Editing an antibody against an HxlR-type helix-turn-helix protein

The target, a bacterial HTH hxlR-type domain-containing protein: MHTFKGKEYPCCTSLTMGVIGGKWKTVIIYHLIEGPLRYSELRKQMPSVTERTLSLQLKTLESDGIIDRKVYTTKPPLKVEYMLTDLGKSLIPLINAIADWGRKADEV

The starting binder, an antibody's heavy and light variable domains: VH: QVQLQQPGTDLVKPGASVKLSCKASGYTFTSLYMHWVKQRPGQGLEWIGNILPLSGATNQNEKFKNKATLTVDKSSSTAYMHLSSLTSEDSAVYYCAILKIYIRYWGQGTTLTVSS VL: DIVMTQSQKFMSTSVGDRVSVTCKASQNVLGQVAWYQQKPGQSPKALIYSASNRLSGVPDRFTGSGSGTDFTLTISDVQSEDLTEYFCEQALSLPRTFGGGTKLEIK

Here is the predicted structure of the unmutated complex.
């Protein structure tokens, strides 16, 4: 058994899929590679995702320590950005491999 | 297919300002960051900053914070870099570029000469 | 800022040789290194992304390798058109930073 953030997984691959699996988490990470983004900027990059779904995906990624949420002001309206943590950046090679496979598959 | 068109040269006097352009084609302009890079002979390549045309969001190298301002015109698929208070240190080739994983394309560069 | 160092500014080689250009990062860049070729008067041309993946249309004689802080571009069977300048780039962190370049010259 493998443990990450209080959850148990039968193998390392299942642990990884528990963290980044699903339709949206890898796409969110992909969009954060080049720098921080505000919620509204992520929404514009991912127009087919609902606000509720995006919010939940961001909260999960934050809870797993993959992204940080940075507040630049202490008073409303708040300027809030999302960015990859050091742990989140360690996923960049994997995200790039996923994107590269998709590019090659589109070319077939 | 992806093309980034830049004017070849520009000659300006010290103290003036210049607005360099980069016209993009062959991809969805709004979806990718446009990067700007400075190259001086013997000084190598320096990253100036980038802009996401979708929102106008920028990230800038602190070294160029007070020198360069990045904008876009979405309707013409054109990115701009405004350089102010020009000195001889600003004489260089300036590139626009797409720099995302395997999507890596450079404009031909604009040679900026600042001379009195 | 992550410093990218290419310690050899010039390297001499001959057509048909095997040559390796090195690049050292000041900290781990998680393999997020690109290599560029730049001919005089031209813009950089990307050869390699993510340390070891060739861009489309790049000849097989160009090979990228390395991890952590140490990266290498190897050119097997050097051609006359390869006798030009090569730069590395780290693409992990902003600001993006580039090596100082290595010029390949005829021996």
């Amino acid at each position: 058994m493998h443990t990450f953030k209080g959850k148990e997984y039968p193998c390392c691959t299942s642990l990884t899929m528990g963290v980044i699996g699903g339709k949206w988490k890898t796409v969110i990470i992909y969009h954060l590679i080049e720098g921080p983004l505000r919620y509204s900027e992520l929404r514009k990059q991912m127009p087919s995702v609902t606000e509720r779904t995006l919010s939940l995906q961001l909260k999960t990624l934050e809870s797993d320590g993959i992204i940080d949420r940075k507040v630049y002001t202490t008073k409303p309206p708040l300027k809030v950005e999302y960015m990859l943590t050091d742990l989140g950046k360690s996923l960049i090679p994997l995200i790039n491999a996923i994107a590269d496979w998709g590019r090659k598959a589109d070319e077939v | 297919q992806v093309q980034l068109q830049q004017p070849g040269t520009d000659l300006v006097k010290p103290g003036a300002s210049v607005k360099l352009s980069c016209k993009a084609s062959g991809y969805t302009f709004t979806s990718l960051y446009m990067h700007w890079v400075k190259q001086r002979p013997g000084q190598g390549l320096e990253w100036i900053g980038n802009i996401l045309p979708l929102s106008g969001a920028t990230n800038q190298n602190e070294k160029f914070k007070n020198k360069a301002t990045l904008t876009v015109d979405k309707s013409s698929s054109t990115a701009y870099m405004h350089l102010s208070s020009l000195t001889s240190e600003d004489s260089a080739v300036y590139y626009c570029a797409i720099l995302k994983i395997y999507i890596r394309y450079w404009g031909q560069g604009t040679t900026l000469t600042v001379s009195s | 800022d992550i410093v990218m160092t290419q310690s050899q500014k010039f390297m001499s080689t001959s057509v048909g040789d095997r040559v390796s250009v090195t690049c050292k990062a000041s900290q781990n860049v998680l393999g997020q290194v690109a290599w560029y070729q730049q001919k005089p008067g031209q813009s950089p041309k990307a050869l390699i992304y993510s340390a070891s993946n060739r861009l489309s249309g790049v000849p097989d004689r160009f090979t990228g390798s390395g991890s952590g802080t140490d990266f290498t571009l190897t050119i097997s069977d050097v051609q006359s058109e390869d006798l030009t300048e090569y730069f590395c780039e780290q693409a992990l962190s902003l600001p993006r930073t580039f090596g100082g370049g290595t010029k390949l010259e005829i021996k």

The site spans a target loop from Glu34 to Arg38, nearby Tyr30, Glu41, Lys44 and Gln45, and a helical face from Lys89 to Arg103. Numbering runs sequentially along each chain. Binder residues are marked heavy or light; all others are the target's. Every complex here is modelled, and every outcome is predicted rather than measured.

Each round edits the best design so far and is compared with it, beginning with the starting binder.

Q: What would you expect from threonine in place of light Ser50?

A: Expect roughly unchanged binding, so the edit is left behind. Serine's hydrogen bond to Asn96 fades to a faint touch. New contacts elsewhere, including a salt bridge from heavy Lys100 to Glu34, may compensate.

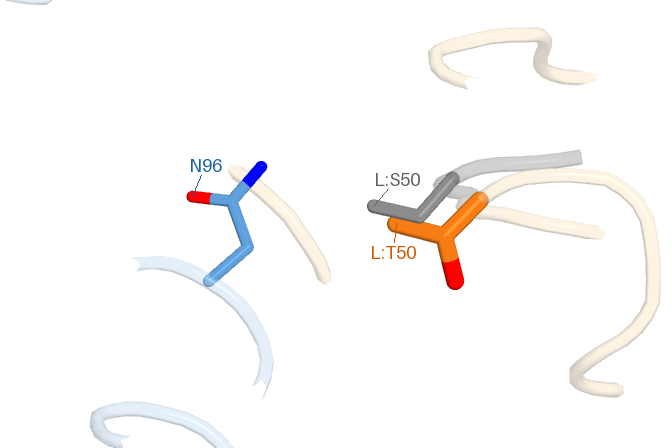
Threonine in place of light Ser50 beside Asn96, with the old side chain gray, the new one orange and the target blue. The close-ups each come from a single predicted structure, whose polar contacts are dashed; the description keeps to bonds found in a majority of the models.

Q: What do leucine in place of heavy Tyr33 and glutamate in place of light Ser93 do to affinity?

A: They lower it in the prediction and are dropped. The tyrosine rests against Glu34 and the serine grazes Lys89. The variant cannot be placed reliably, so contacts do not explain the loss.

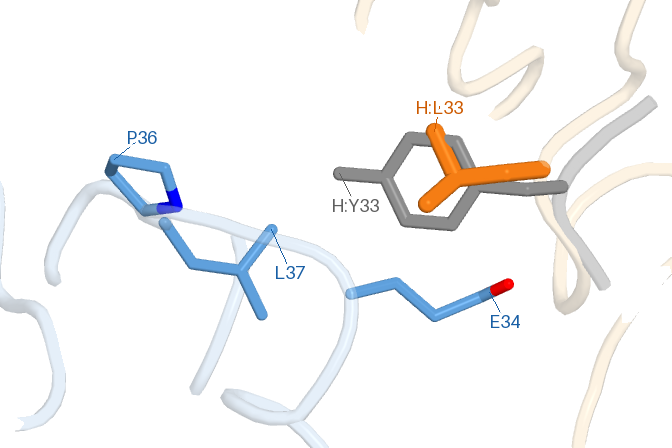
Leucine in place of heavy Tyr33, with Glu34, Pro36 and Leu37.

Q: Are tyrosine in place of heavy Leu54, tryptophan in place of heavy Lys100 and tyrosine in place of light Arg96 predicted to strengthen or weaken binding?

A: Predicted to weaken it, with no trustworthy binding position, so none stays. Heavy Leu54 originally lies against Lys44 and Gln45, heavy Lys100 meets Tyr30 and Glu34, and light Arg96 salt-bridges Glu34. Removing both positive charges beside that carboxylate may hurt, as may the added bulk.

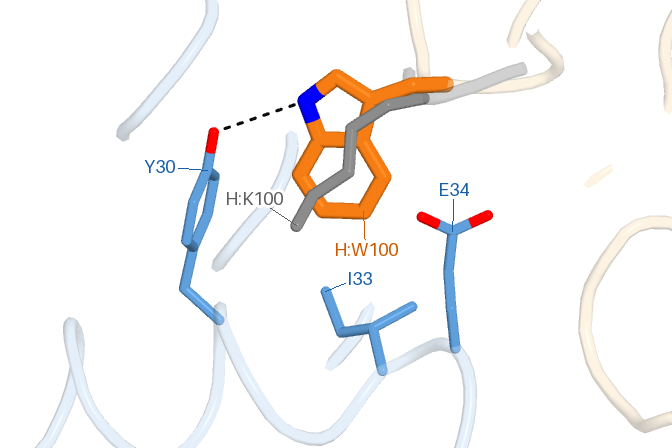
Tryptophan in place of heavy Lys100, with Tyr30, Ile33 and Glu34.

Q: Which way does affinity move with glycine in place of heavy Asn59 and serine in place of heavy Ile101?

A: Hardly anywhere in the prediction, and neither is kept. Glycine gives up faint contacts with Glu34 and Pro36. Serine trades packing on Tyr30 and Asn96 for a hydrogen bond to Asn96, perhaps an even exchange, while light Tyr49 loses its bond to Arg103.

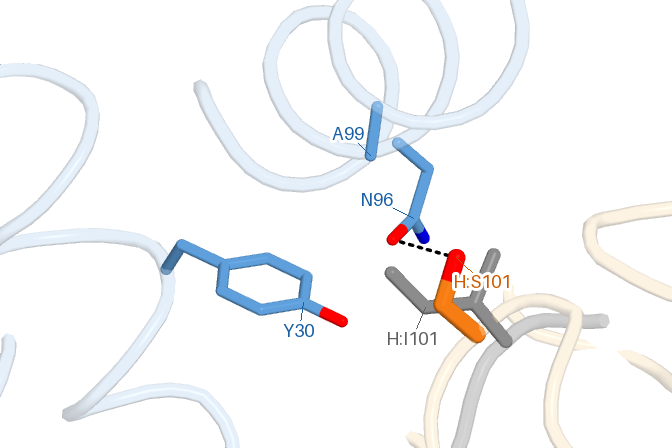
Serine in place of heavy Ile101, with Tyr30, Asn96 and Ala99.

Q: What would you expect from glycine in place of heavy Ser55?

A: Expect stronger binding, probably; this becomes the best design so far. Serine packs against Glu41 and hydrogen-bonds to it, whereas glycine scarcely reaches it. Those lost contacts do not explain a gain, though glycine may let heavy CDR2, the loop carrying it, bend more comfortably.

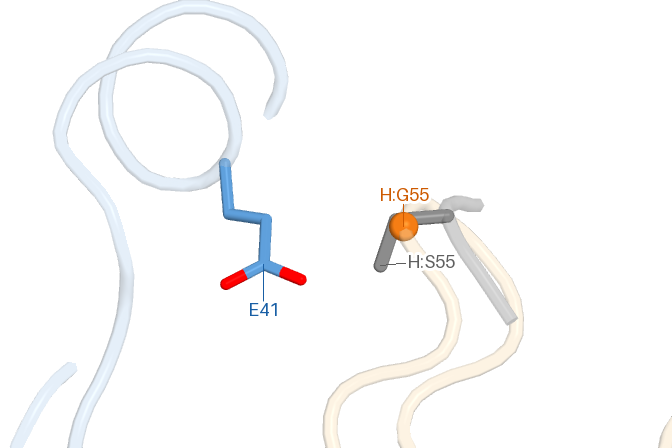
Glycine in place of heavy Ser55, beside Glu41.

Q: What do histidines in place of heavy Tyr33 and heavy Ile101 do to affinity?

A: They raise it in the prediction, and both carry forward. Heavy His33 packs on Glu34 as tyrosine does, and heavy Asn50 gains a bond to that residue's backbone. Where isoleucine only packs, heavy His101 lies against Asn96 and Asp100, hydrogen-bonding to the former's backbone and to the latter. A ring that also bonds plausibly suits this polar patch, but the credit is shared.

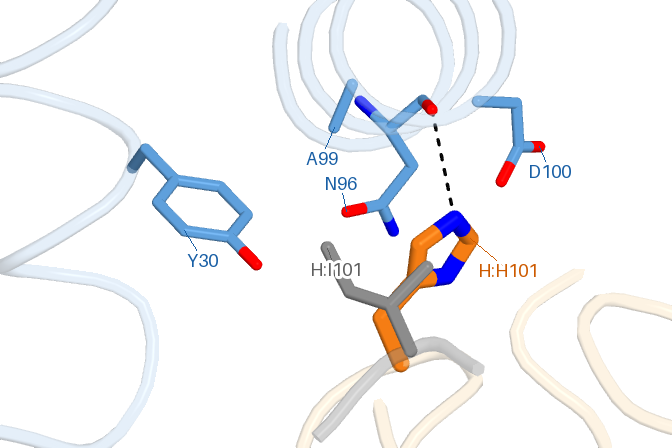
Histidine in place of heavy Ile101, with Tyr30, Asn96, Ala99 and Asp100.

Q: Is glutamine in place of heavy Ser31 predicted to strengthen or weaken binding?

A: Neither; predicted binding stays about the same, and serine remains. Both residues reach Gln45 through their own backbone, so the longer side chain apparently adds little.

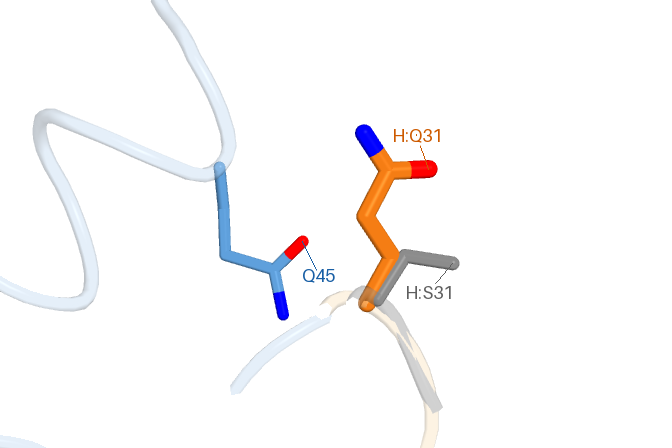
Glutamine in place of heavy Ser31, beside Gln45.

Q: Which way does affinity move with histidine in place of light Leu94?

A: Downward in the prediction, so leucine stays. Leucine brushes Glu34 and Gly35, while histidine presses against Glu34. That closer contact may disturb the fit, since heavy Asn50 loses its bond to the Glu34 backbone and the heavy Ala57 backbone loses its bond to Glu41.

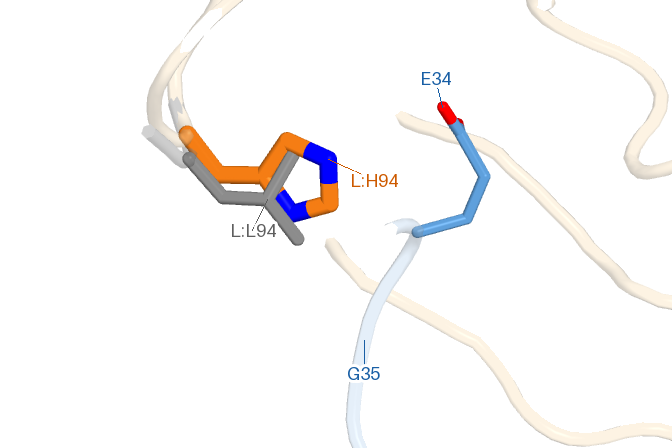
Histidine in place of light Leu94, with Glu34 and Gly35.

Q: What would you expect from histidine in place of heavy Asn59 and lysine in place of heavy Tyr102?

A: Expect weaker binding, likely, and both are dropped. Histidine exchanges a bond to the Glu34 backbone for one to the Pro36 backbone, and packs on Gly35 and Pro36. Lysine lies against Arg103 as tyrosine does, but brings a like charge that may repel it. Other bonds shift too, with those from heavy Ser31 to Gln45 and light Tyr49 to Asp100 disappearing.

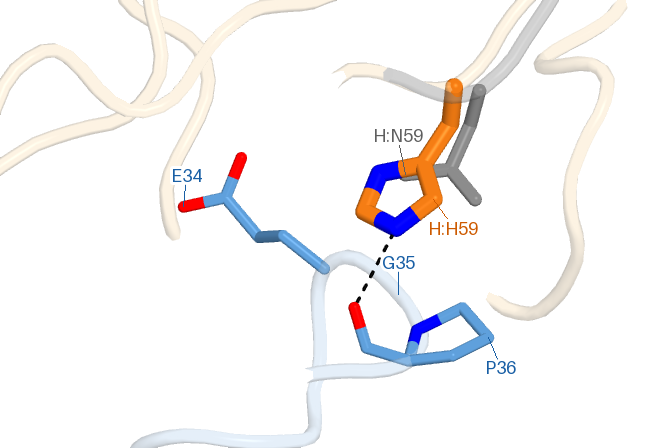
Histidine in place of heavy Asn59, with Glu34, Gly35 and Pro36.

Q: What does glycine in place of heavy Lys100 do to affinity?

A: It leaves predicted affinity about unchanged, and lysine is retained. Packing on Tyr30 and Glu34 largely vanishes, along with a bond to the Tyr30 backbone and some bonds elsewhere. The contacts do not explain this tolerance, but the lysine appears dispensable.

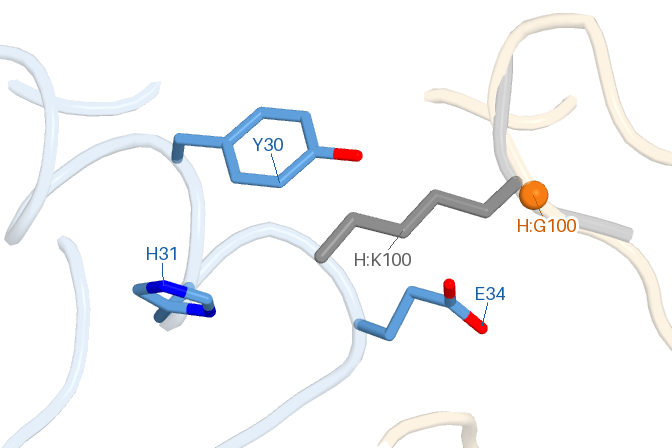
Glycine in place of heavy Lys100, with Tyr30, His31 and Glu34.

Q: Is phenylalanine in place of light Leu94 predicted to strengthen or weaken binding?

A: Neither, so leucine stays. Phenylalanine packs on Glu34 as histidine does, but here heavy Asn50 keeps its bond. Heavy Asn59 trades its bond to the Glu34 backbone for packing on Pro36, and the heavy Gly56 backbone bonds to Glu41. A ring's effect here seems to depend on how the neighbors settle.

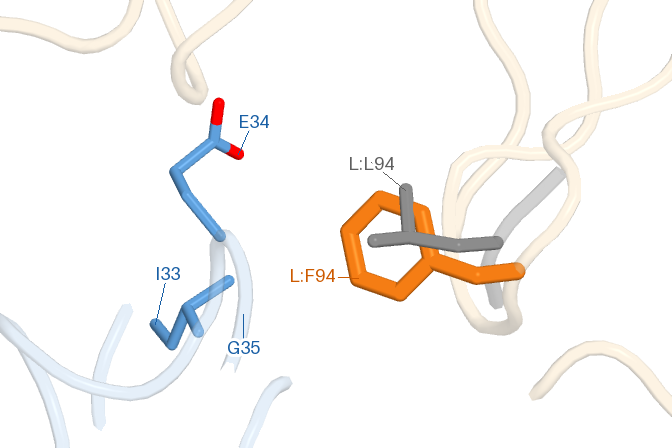
Phenylalanine in place of light Leu94, with Ile33, Glu34 and Gly35.

Q: Which way does affinity move with alanine in place of heavy Ser31, isoleucine in place of heavy Leu52 and tryptophan in place of heavy Tyr102?

A: Downward in the prediction, and all are discarded. Isoleucine sits more firmly on Leu37, and tryptophan spreads beyond Arg103 onto Ala99 and Asp100. However, alanine lacks serine's backbone bond to Gln45, and heavy Asn59 loses its bond to the Glu34 backbone. The extra packing may not repay those losses.

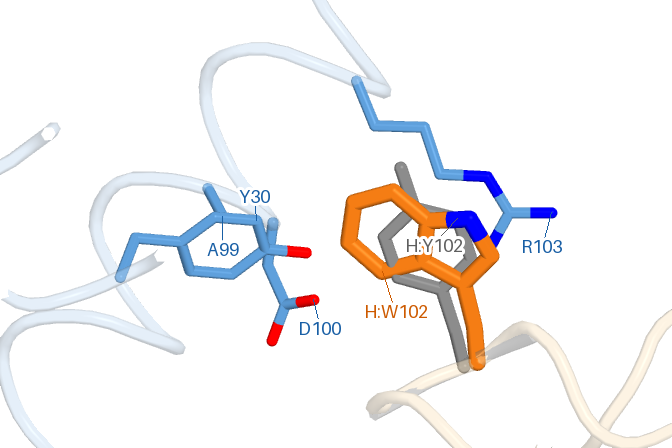
Tryptophan in place of heavy Tyr102, with Tyr30, Ala99, Asp100 and Arg103.

Q: What would you expect from lysine in place of light Asn53?

A: Expect roughly unchanged binding, so asparagine remains. Lysine turns a glancing contact with Asp100 into packing, but forms no salt bridge, and light Leu30 slips off Ser90. A nearby opposite charge is apparently not enough.

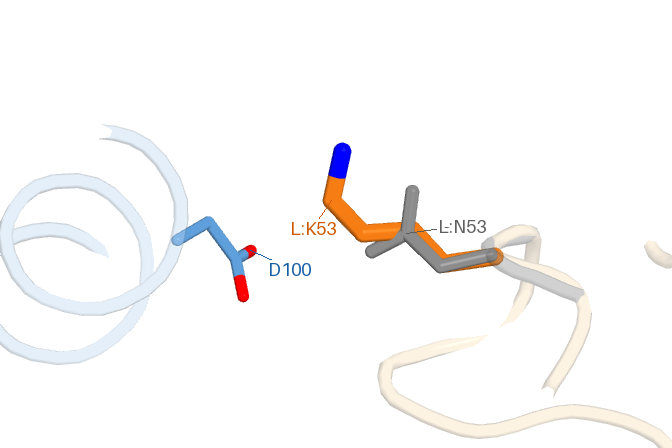
Lysine in place of light Asn53, beside Asp100.

Q: What do phenylalanine in place of heavy His35 and glutamate in place of light Leu30 do to affinity?

A: They lower it sharply in the prediction and are dropped. Phenylalanine cannot make histidine's hydrogen bond to Glu34, and glutamate puts a charge where leucine rests on Ser90 and Pro93. Either could be costly, but no dependable binding position emerges to distinguish them.

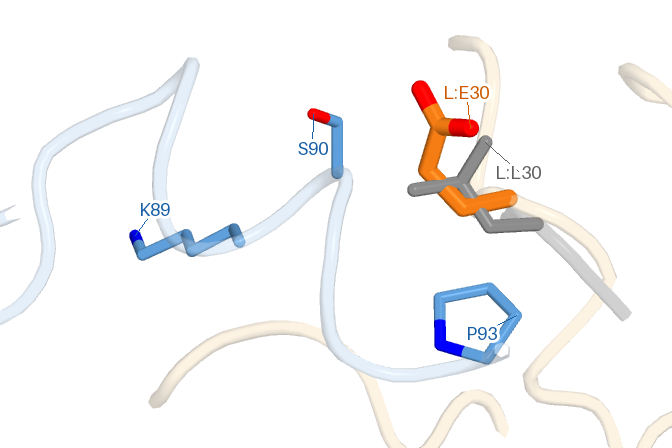
Glutamate in place of light Leu30, with Lys89, Ser90 and Pro93.

Q: Are valine in place of heavy Leu54, serine in place of heavy Ala57 and arginine in place of light Tyr49 predicted to strengthen or weaken binding?

A: Predicted to strengthen it, giving a new best design so far. Valine shifts packing from Lys44 and Gln45 to Glu41 and Lys44. Serine adds a side-chain hydrogen bond to Glu41 alongside the backbone one, and the heavy Gly56 backbone joins in. In the light framework, arginine replaces tyrosine's bonds to Asp100 and Arg103 with a salt bridge to Asp100. Better pairing of both acids plausibly outweighs heavy His101 losing its bond to the Asn96 backbone and its packing on Asp100, though no edit is isolated.

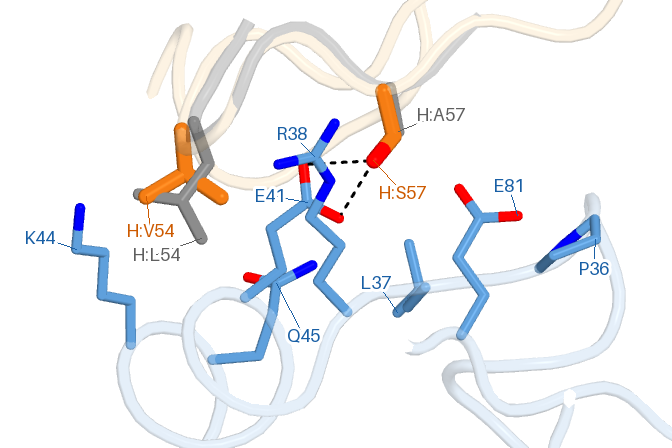
Serine in place of heavy Ala57 and valine in place of heavy Leu54, with target residues including Leu37, Glu41, Lys44 and Gln45.

Q: Which way does affinity move with arginine in place of heavy Asn59, alanine in place of light Ser93 and threonine in place of light Leu94?

A: Steeply downward in the prediction, so none is kept. Asparagine skims Glu34, Gly35 and Pro36; arginine packs on Pro36 but approaches Lys89, which may repel it. Alanine loses a faint contact with Lys89, and threonine loses those with Glu34 and Gly35. The blame cannot be divided.

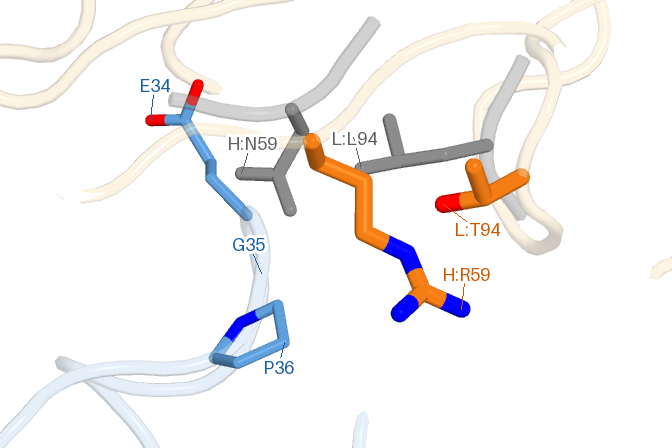
Arginine in place of heavy Asn59 and threonine in place of light Leu94, with Glu34, Gly35 and Pro36.

The best design overall carries heavy His33, Val54, Gly55, Ser57 and His101, plus light Arg49. It is predicted to bind far better than the start, with moderate confidence in the modelled interface.

Its sequence: VH: QVQLQQPGTDLVKPGASVKLSCKASGYTFTSLHMHWVKQRPGQGLEWIGNILPVGGSTNQNEKFKNKATLTVDKSSSTAYMHLSSLTSEDSAVYYCAILKHYIRYWGQGTTLTVSS VL: DIVMTQSQKFMSTSVGDRVSVTCKASQNVLGQVAWYQQKPGQSPKALIRSASNRLSGVPDRFTGSGSGTDFTLTISDVQSEDLTEYFCEQALSLPRTFGGGTKLEIK

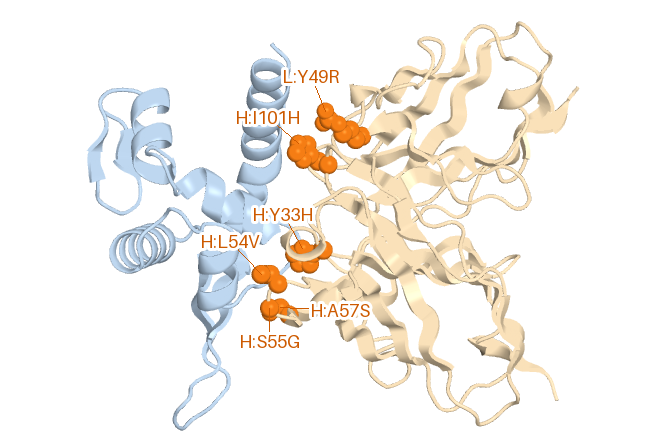
The whole final complex, with the target pale blue, the binder pale orange and side chains that differ from the start as orange spheres.

The predictions favor surrounding the target's acids with hydrogen-bond donors and positive charges. Glu34 is the hub, met by heavy His33, His35 and Asn50 and by light Arg96; heavy Lys100 joins them but seems optional. Glu41 suits small residues in heavy CDR2: glycine at heavy 55, backbone bonds at heavy 56 and 57, and a serine hydroxyl at heavy 57, flanked by the nonpolar heavy Leu52 and Val54. Along the helical face, Asn96 and Asp100 take the polar heavy His101 and light Gln32 and the charged light Arg49, while heavy Tyr102 covers Arg103 and light Leu30 rests on Ser90.

The predictions argue against stripping polar partners from Glu34, crowding positive charge toward Lys89 or Arg103 from heavy 59 or 102, and adding packing at the expense of backbone hydrogen bonds. Most of these cautions come from combined edits, so they are less certain for any single position.